# Designing a nanobody against Acidianus Gar1

The target was Gar1, an H/ACA RNA-protein complex protein from Acidianus.

Target sequence: MTKINTFYLGTFYKQVLEDKWLIKASRDVDYTRHDPIGRIVLDSKGNRVGKVIDVIGNVQNPYALVIPITPSPPKGELYVEFPQRSKKVRRDRR

Starting nanobody, numbered sequentially along the chain: QVQLVESGGGLVQPGRSLRLSCAASGYDFRNASMAWYRQAPGKQRELVASIIGVSSTDYADSVKGRFTISRDNGKNTVYLQMNSLKPEDTAVYYCNVGIDDYWGQGTQVTVSS

The predicted pose of the binder on its target:
């Protein structure tokens, strides 16, 4: 049994650039603590639904730009997965 | 300062049930996947159950069908419902936030006649 670590990303906000999703955090989250760029996006059932390619906006209102893997935007809260090696993450994060 | 505090352990007879709780302070459980681990004397710590979001759960084969992990995000708490307990479930149970490597101090569960 292998545990996959995840962290909250946000919820679907709107489609942009014809083929990408903009995800908005609905509560305070610090993307600099667990950088979502390059990570696989999971829905609330653990299904892979996209990949984060960028973070835009400002500190109070960050958005994640996502390339979708599925044809429809997911409903509910979305998360990004981190490899189990993240347990070597340590000290002085900020 | 982050604290995870497990509770609900105890001594029970085989076949009985216990419900463990893990309450957090200084950390928002809604943001991260959570897990329960256990460690029996002389054994390595093992993953027992994990939860992603609200409903994506996974379990060790030895506890499937008997244990249920859940979370109450309004109370910032994760639970482990343990039914049909067996002597081999005797261990210290720990809750864990893996992404940040936070652990509680554990709660003892002893199943003995």
């Amino acid at each position: 049994m292998t545990k996959i670590n995840t962290f909250y990303l946000g919820t679907f906000y709107k489609q942009v650039l014809e083929d990408k999703w903009l995800i908005k955090a609905s509560r305070d989250v610090d993307y600099t603590r667990h950088d979502p760029i390059g990570r696989i996006v999971l829905d609330s059932k653990g299904n892979r639904v996209g990949k984060v390619i960028d973070v835009i906006g400002n500190v109070q209102n960050p958005y994640a730009l996502v390339i979708p893997i599925t044809p429809s935007p997911p409903k509910g809260e979305l998360y990004v997965e981190f490899p189990q090696r993240s347990k070597k993450v340590r000290r002085d994060r900020r | 300062q982050v604290q995870l505090v497990e509770s609900g352990g105890g001594l029970v007879q085989p076949g009985r049930s216990l419900r463990l709780s893990c309450a957090a302070s200084g950390y928002d459980f809604r943001n991260a996947s959570m897990a329960w681990y256990r460690q029996a004397p002389g054994k390595q710590r093992e993953l027992v159950a994990s939860i992603i979001g609200v409903s994506s759960t996974d379990y060790a084969d030895s506890v499937k069908g008997r244990f249920t992990i859940s979370r109450d995000n309004g109370k910032n708490t994760v639970y482990l419902q343990m039914n049909s307990l067996k002597p081999e479930d005797t261990a210290v149970y720990y809750c864990n936030v893996g992404i940040d490597d936070y652990w509680g101090q554990g709660t003892q569960v002893t199943v003995s006649s």

All structures and binding effects described here were predicted by computation, and none is an experimental result.

Variant 1. Ser56 to Gly and Tyr59 to Phe both altered CDR2. Ser56 had rested against the target's Lys45 and hydrogen-bonded to its backbone, while Tyr59 only grazed the target's Met1. The modelled interaction got stronger, and this variant became the reference. Gly56 formed a backbone-to-backbone hydrogen bond with the target's Ser44, perhaps because losing the side chain let the loops approach differently. Phe59 still only grazed Met1, though its contribution could not be separated.

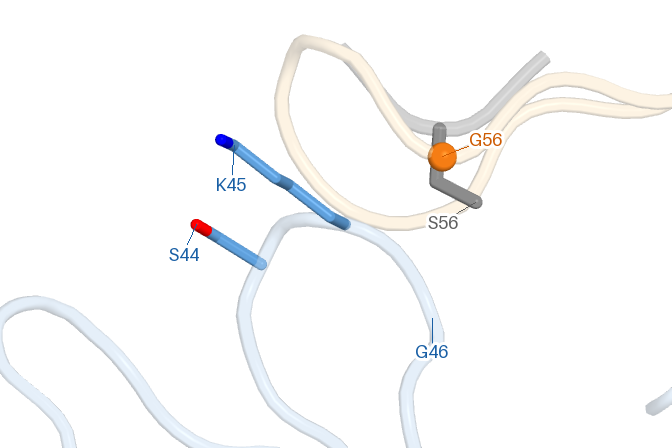
Ser56 to Gly near target Ser44, Lys45 and Gly46, with the old side chain gray, the new one orange and target residues blue. Only one of the repeated predictions is pictured each time, with dashes for its possible hydrogen bonds; the text counts only contacts that most of the models share.

Variant 2. Ile52 to Thr and Val54 to Thr made CDR2 more polar. Ile52 had packed on the target's Thr6, and Val54 had brushed its Ser44. The modelled interaction got much weaker, with no reliable binding pose. Lost nonpolar packing at position 52 was one possible cause.

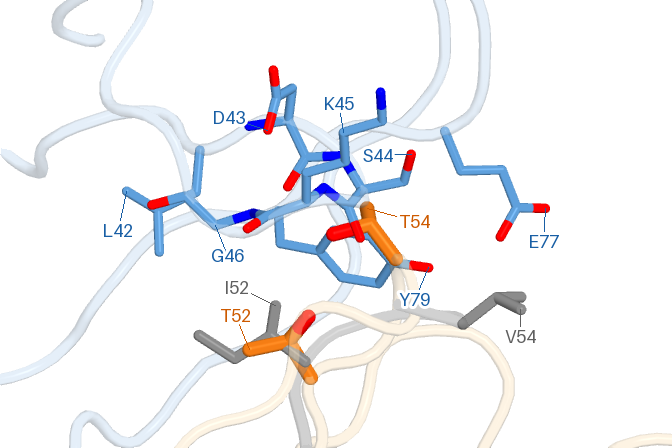
Ile52 to Thr and Val54 to Thr, overlaid on the reference pose near target Leu42 to Gly46 and Tyr79.

Variant 3. Arg30 to Gly in CDR1 came with Phe59 back to Tyr. Arg30 had lain against the target's Arg27, despite their like charges, and made a backbone hydrogen bond to it; Phe59 had skimmed target Met1. A far weaker modelled interaction followed, and the binder could not be placed confidently. Glycine may have removed packing and loosened the loop.

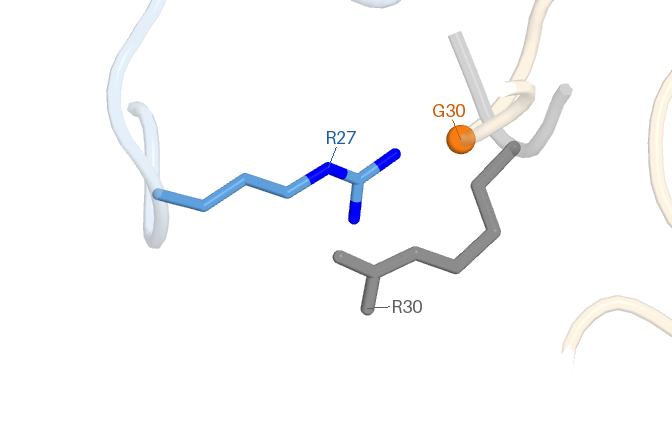
Arg30 to Gly, overlaid on the reference pose beside target Arg27.

Variant 4. Arg30 to Leu replaced the same partner of target Arg27, and Asp58 to Glu lengthened a CDR2 residue lying on target Met1. The modelled interaction got weaker. Leu30 hardly reached Arg27, while Glu58 kept Met1 and hydrogen-bonded to the backbone of target Thr2. Elsewhere, the binder's Ser33 lost a hydrogen bond to target Thr6, and its Tyr37 and Asn96 lost contact with target Lys3. These losses probably outweighed the new bond.

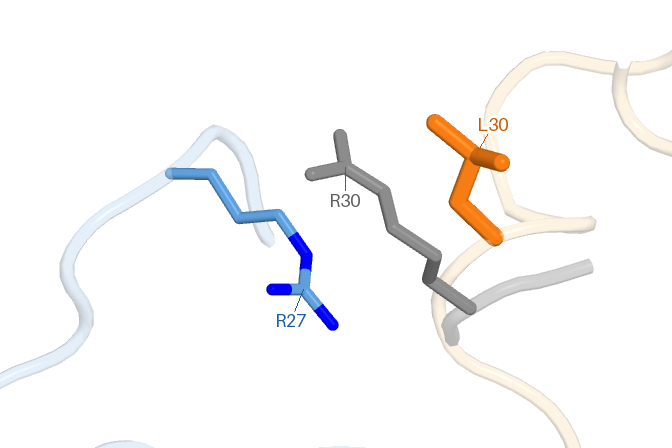
Arg30 to Leu beside target Arg27.

Variant 5. Phe59 to Trp enlarged a residue at the edge of target Met1, and Asp101 to Phe changed a CDR3 residue with no steady target contact. The modelled interaction weakened greatly, leaving no dependable pose. The sparse original contacts did not explain why.

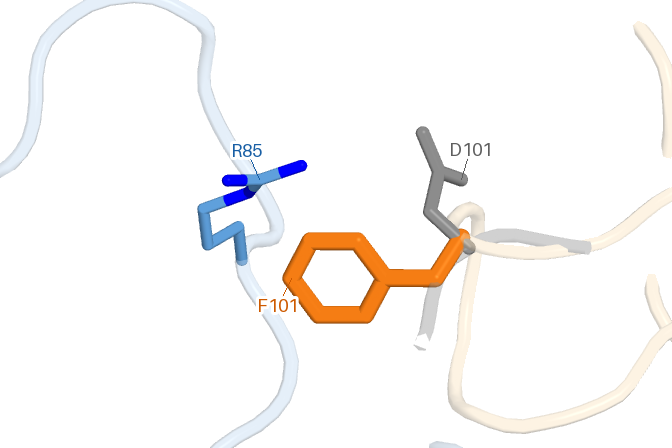
Asp101 to Phe, overlaid on the reference pose near target Arg85.

Variant 6. Phe59 to Gln was paired with Gly98 to Arg in CDR3. Phe59 had grazed target Met1, and Gly98 had lightly touched target Lys3 and Asn5. Here the modelled interaction became much weaker and the pose uncertain. A long, positive side chain may have been hard to accommodate beside Lys3.

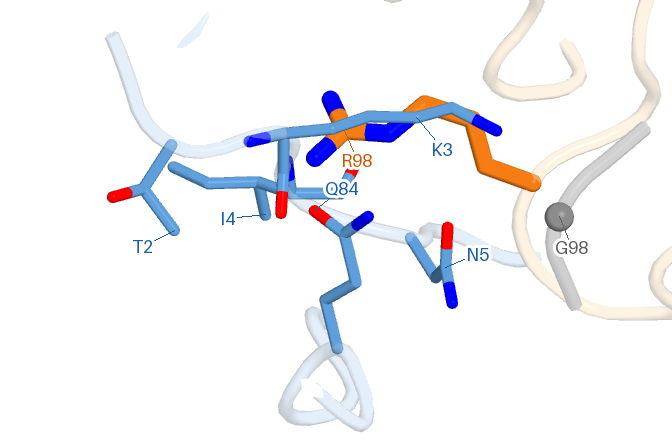
Gly98 to Arg, overlaid on the reference pose near target Thr2 to Asn5 and Gln84.

Variant 7. The mutations were Ser55 to Gly, Gly56 to Arg and Phe59 to Tyr. Ser55 had brushed target Ser44 and Lys45, Gly56 had bonded to the Ser44 backbone, and Phe59 had grazed target Met1. Together they made the modelled interaction weaker. Arg56 packed on target Gly46 without the backbone bond, Gly55 and Tyr59 made only marginal contacts, and the binder's Ser33 lost a hydrogen bond to target Thr6. Arginine was plausibly too bulky for this close approach.

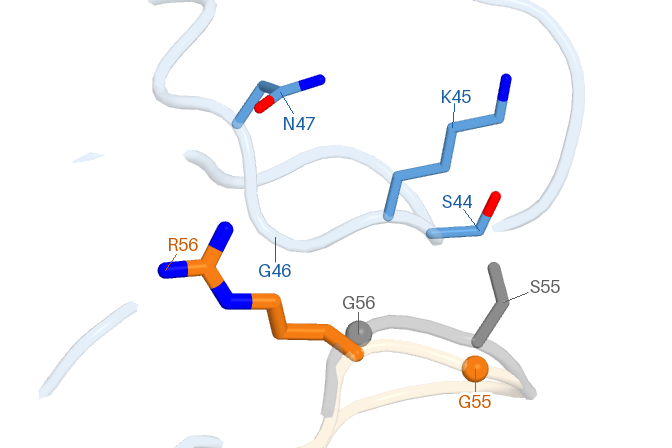
Gly56 to Arg and Ser55 to Gly beside target Ser44 to Asn47.

Variant 8. Ser33 to Asp in CDR1 accompanied two reversions, Gly56 to Ser and Phe59 to Tyr. Ser33 had hydrogen-bonded to the backbone of target Ile4 and to both backbone and side chain of target Thr6. Gly56 had bonded to target Ser44, and Phe59 had skimmed target Met1. The modelled interaction got far weaker, with no trustworthy pose. Since the starting design had tolerated Ser56 and Tyr59, suspicion fell on Asp33, which cannot donate a hydrogen bond as serine's hydroxyl does.

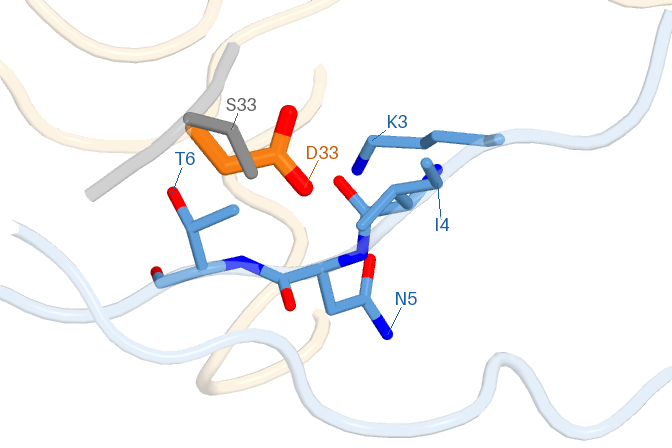
Ser33 to Asp, overlaid on the reference pose along target Lys3 to Thr6.

Variant 9. Asn31 to Tyr, Ala32 to Tyr and Ser50 to Tyr introduced aromatic rings into CDR1 and CDR2. Asn31 had packed on target Phe7 and Tyr8, with hydrogen bonds to the Tyr8 backbone and to target Arg27. Ala32 had only brushed target Thr6 and Phe7, and Ser50 target Met1. The modelled interaction got stronger, making this the new reference. Tyr31 kept the Phe7 and Tyr8 contacts, reached target Asp28 and Val29, and hydrogen-bonded to that Asp28. Tyr32 packed on target Phe7 and His34 and hydrogen-bonded to target Arg33 and His34. Tyr50 covered target Met1, Lys3 and Ile4. The pose shifted, so that the binder's Ser55 bonded to the backbone of target Ser44 and its Arg30 left target Arg27. The rings probably filled underused space, although no single one could be credited.

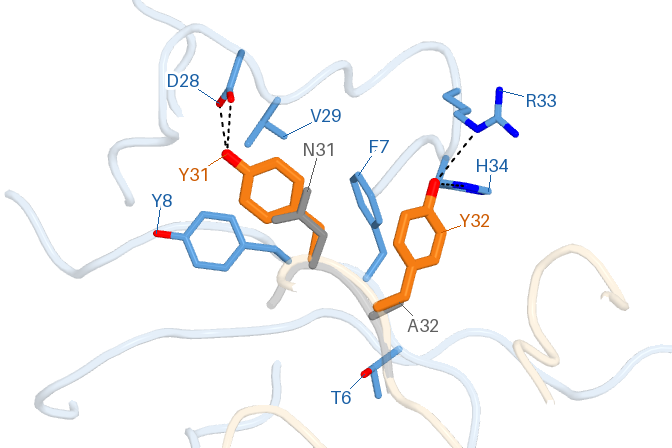
Asn31 to Tyr and Ala32 to Tyr among target Thr6 to Tyr8, Asp28, Val29, Arg33 and His34.

Variant 10. Tyr31 to Trp and Tyr32 to Asn replaced the rings flanking target Phe7, which had also bonded to target Asp28 and His34, respectively. The modelled interaction was much weaker, and no pose was convincing. Tryptophan may have fitted poorly, or asparagine may have been too short to replace the ring's packing.

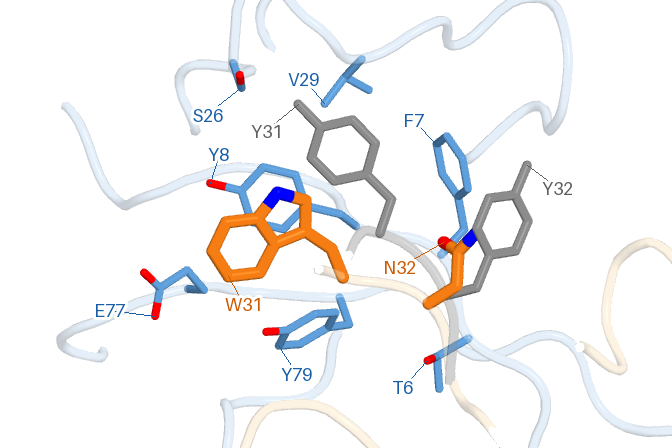
Tyr31 to Trp and Tyr32 to Asn near target Thr6 to Tyr8, Ser26 and Val29.

Variant 11. Ser33 to Lys changed the hydrogen-bonding partner of target Thr6, while Ala35 to Ile enlarged a CDR1 residue then lacking steady contact. The modelled interaction weakened sharply, and the binder's placement was unresolved. Either larger side chain could have crowded the target's strand.

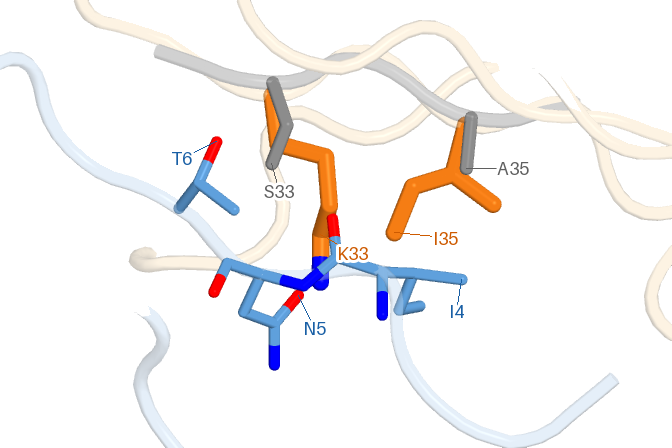
Ser33 to Lys and Ala35 to Ile, overlaid on the reference pose along target Ile4 to Thr6.

Variant 12. Tyr32 to Leu and Ser33 to Asn came with Ile99 to Thr in CDR3. Tyr32 had contacted target Phe7, Arg33 and His34, Ser33 had bonded to target Thr6, and Ile99 had packed on target His34 and Phe82. The result was a far weaker modelled interaction without a credible pose. With several central contacts altered at once, the cause could not be assigned.

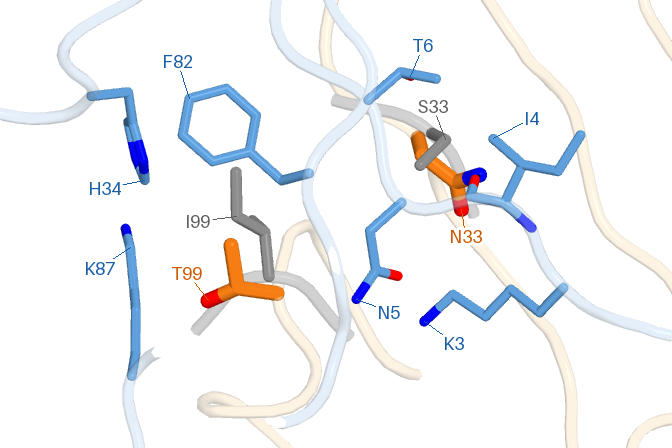
Ser33 to Asn and Ile99 to Thr near target Lys3 to Thr6, His34 and Phe82.

Variant 13. Gly53 to His added a CDR2 side chain where glycine had grazed target Tyr79, and Ile99 to Val shortened the residue on target His34 and Phe82. The modelled interaction got weaker. His53 packed on Tyr79 and hydrogen-bonded to it and to target Glu77. Val99 touched target Asn5, Thr6 and His34 but lost Phe82. That lost hydrophobic contact, or strain from replacing glycine, may have outweighed the new bonds.

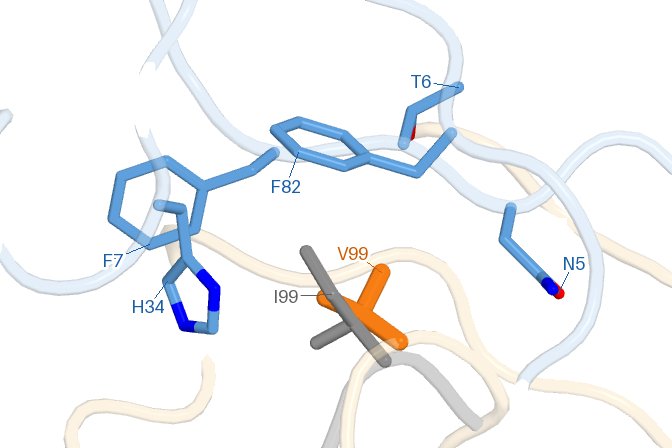
Ile99 to Val among target Asn5 to Phe7, His34 and Phe82.

Variant 14. Asp28 to Glu lengthened a CDR1 residue that had scarcely touched the target's own Asp28, and Tyr32 to Asn removed the ring on target Phe7 and His34. The modelled interaction became much weaker, with no settled pose. Asn32 was the likelier cause, being shared with variant 10 and paired here with a conservative mutation.

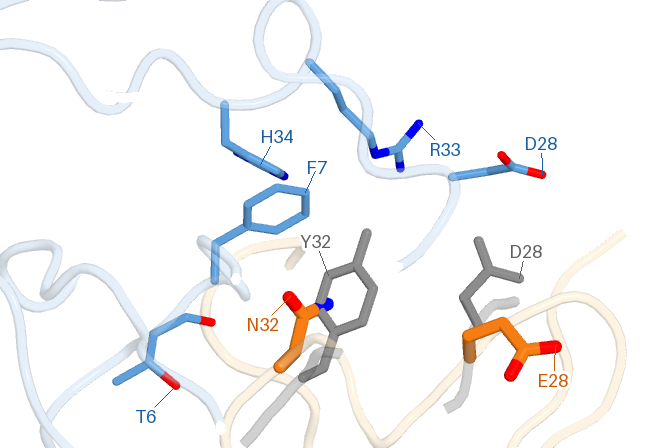
Tyr32 to Asn and Asp28 to Glu near target Thr6, Phe7, Asp28, Arg33 and His34.

Variant 15. Arg30 to Lys changed a residue that no longer had a steady contact, and Gly56 to Ala added a methyl group to the backbone partner of target Ser44. The modelled interaction got stronger, and both mutations passed into the reference. Lys30 only brushed target Asp28, while Ala56 traded the backbone bond for packing on target Lys45. A methyl group may have suited the nonpolar stem of that lysine, though neither mutation was tested alone.

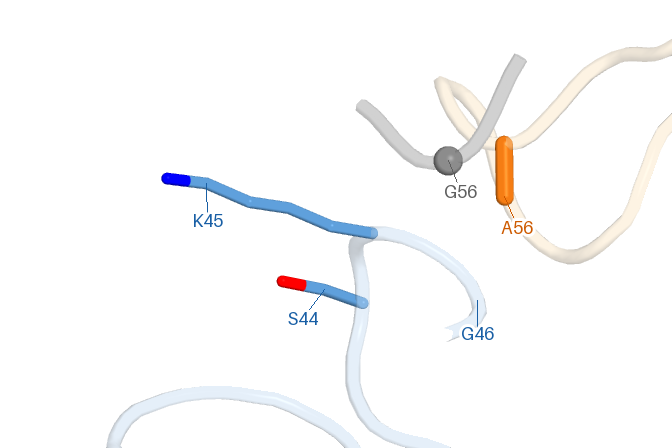
Gly56 to Ala beside target Ser44, Lys45 and Gly46.

Variant 16. Tyr32 to Phe removed a hydroxyl from the residue that packed on target Phe7 and hydrogen-bonded to target His34. Ile52 to Val trimmed a side chain lying on target Ile4, Thr6 and Tyr79. The modelled interaction got far weaker, and no pose could be trusted. For such small changes, this suggested that the hydroxyl, isoleucine's reach, or both mattered.

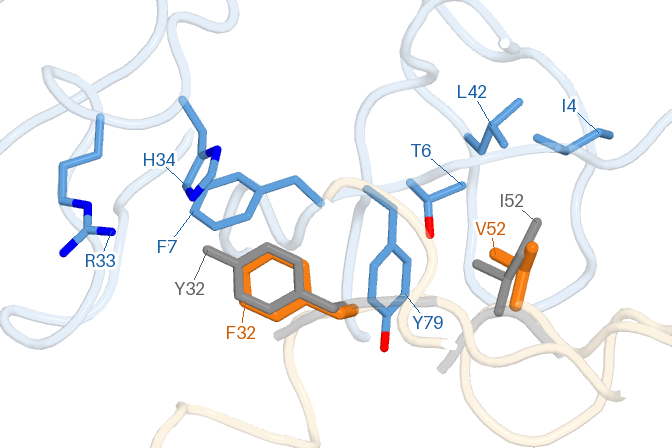
Tyr32 to Phe and Ile52 to Val among target Ile4, Thr6, Phe7, His34 and Tyr79.

Variant 17. The mutations were Ala35 to Glu, Gly53 to Tyr and Ile99 to Thr. Ala35 had packed on target Lys3, Gly53 had grazed target Tyr79, and Ile99 had rested on target His34 and Phe82. The modelled interaction weakened greatly, with the pose left in doubt. Crowding at the small positions or lost hydrophobic packing at 99 could have been responsible.

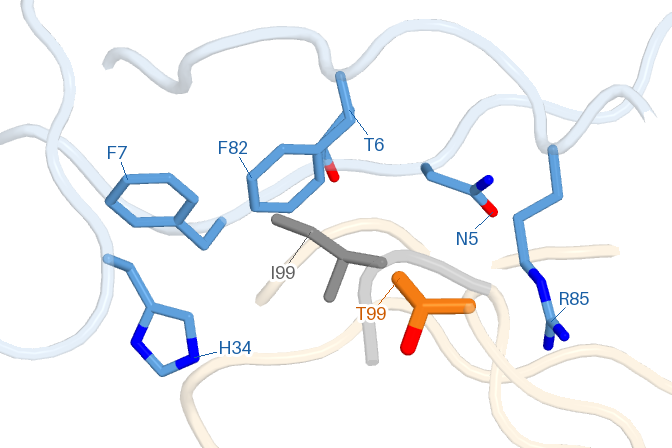
Ile99 to Thr near target Asn5 to Phe7, His34 and Phe82.

Variant 18. Ile52 to His replaced the packing on target Ile4, Thr6 and Tyr79, and Phe59 to Thr changed the marginal contact with target Met1. The modelled interaction got weaker. His52 packed on target Thr6, Leu42 and Tyr79 and hydrogen-bonded to Thr6 and the backbone of target Asp43, while Thr59 still grazed Met1. However, the Ile4 contact disappeared, as did the bond from the binder's Ser55 to target Ser44. This partly nonpolar patch seemed to suit isoleucine better.

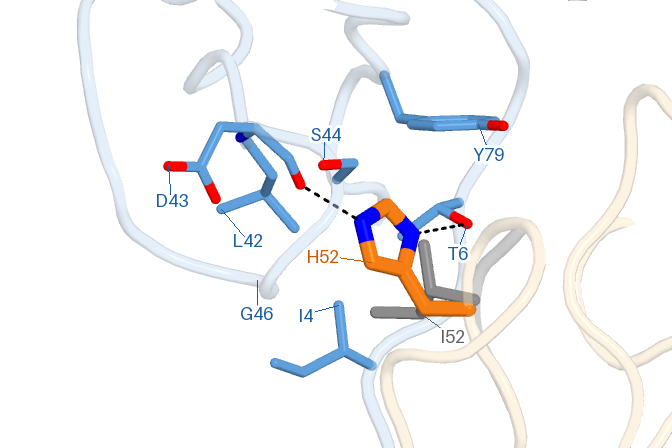
Ile52 to His among target Ile4, Thr6, Leu42 to Ser44 and Tyr79.

The best design was variant 15, whose modelled interaction was far stronger than the starting nanobody's and whose interface was confidently predicted. It carried Lys30, Tyr31, Tyr32, Tyr50, Ala56 and Phe59 in place of the original residues.

Final sequence: QVQLVESGGGLVQPGRSLRLSCAASGYDFKYYSMAWYRQAPGKQRELVAYIIGVSATDFADSVKGRFTISRDNGKNTVYLQMNSLKPEDTAVYYCNVGIDDYWGQGTQVTVSS

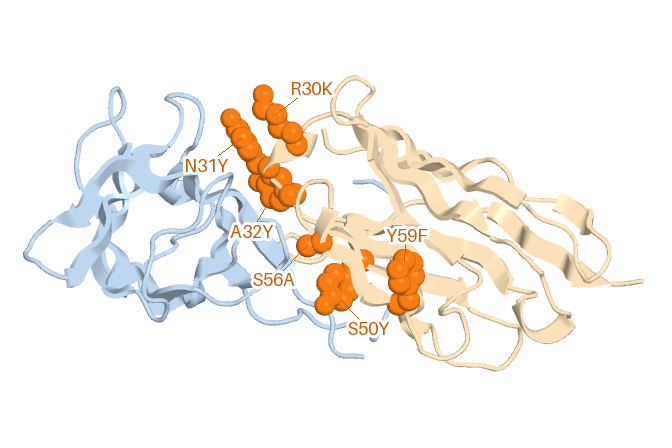
The final complex, with the target pale blue, the binder pale orange and side chains that differ from the start as orange spheres.

Overall, the predictions favored a binder that followed the target's N-terminal stretch from Met1 to Tyr8. Binder positions 31 and 33 made backbone hydrogen bonds to target Tyr8 and Thr6, with a small serine preferred at 33. Tyrosines suited position 31 on target Phe7, Tyr8 and Asp28, position 32 on Phe7 and His34, and position 50 on Met1, Lys3 and Ile4. Isoleucine was favored at 52, against target Ile4, Thr6 and Tyr79, and at 99, against His34 and Phe82. Small residues suited positions 55 and 56 beside target Ser44 and Lys45, and the binder's Ala35, Tyr37, Leu47 and Asn96 surrounded target Lys3.

The predictions disfavored replacing the binder's Tyr32 or Ser33, shortening either isoleucine or making it polar, and adding bulk at 35, 53, 56 or 98. Every variant that replaced Phe59 also fared worse, despite its slight contact. Because mutations always came in groups, these preferences remained inferences, but new hydrogen bonds repeatedly failed to improve the modelled interaction when existing packing was lost.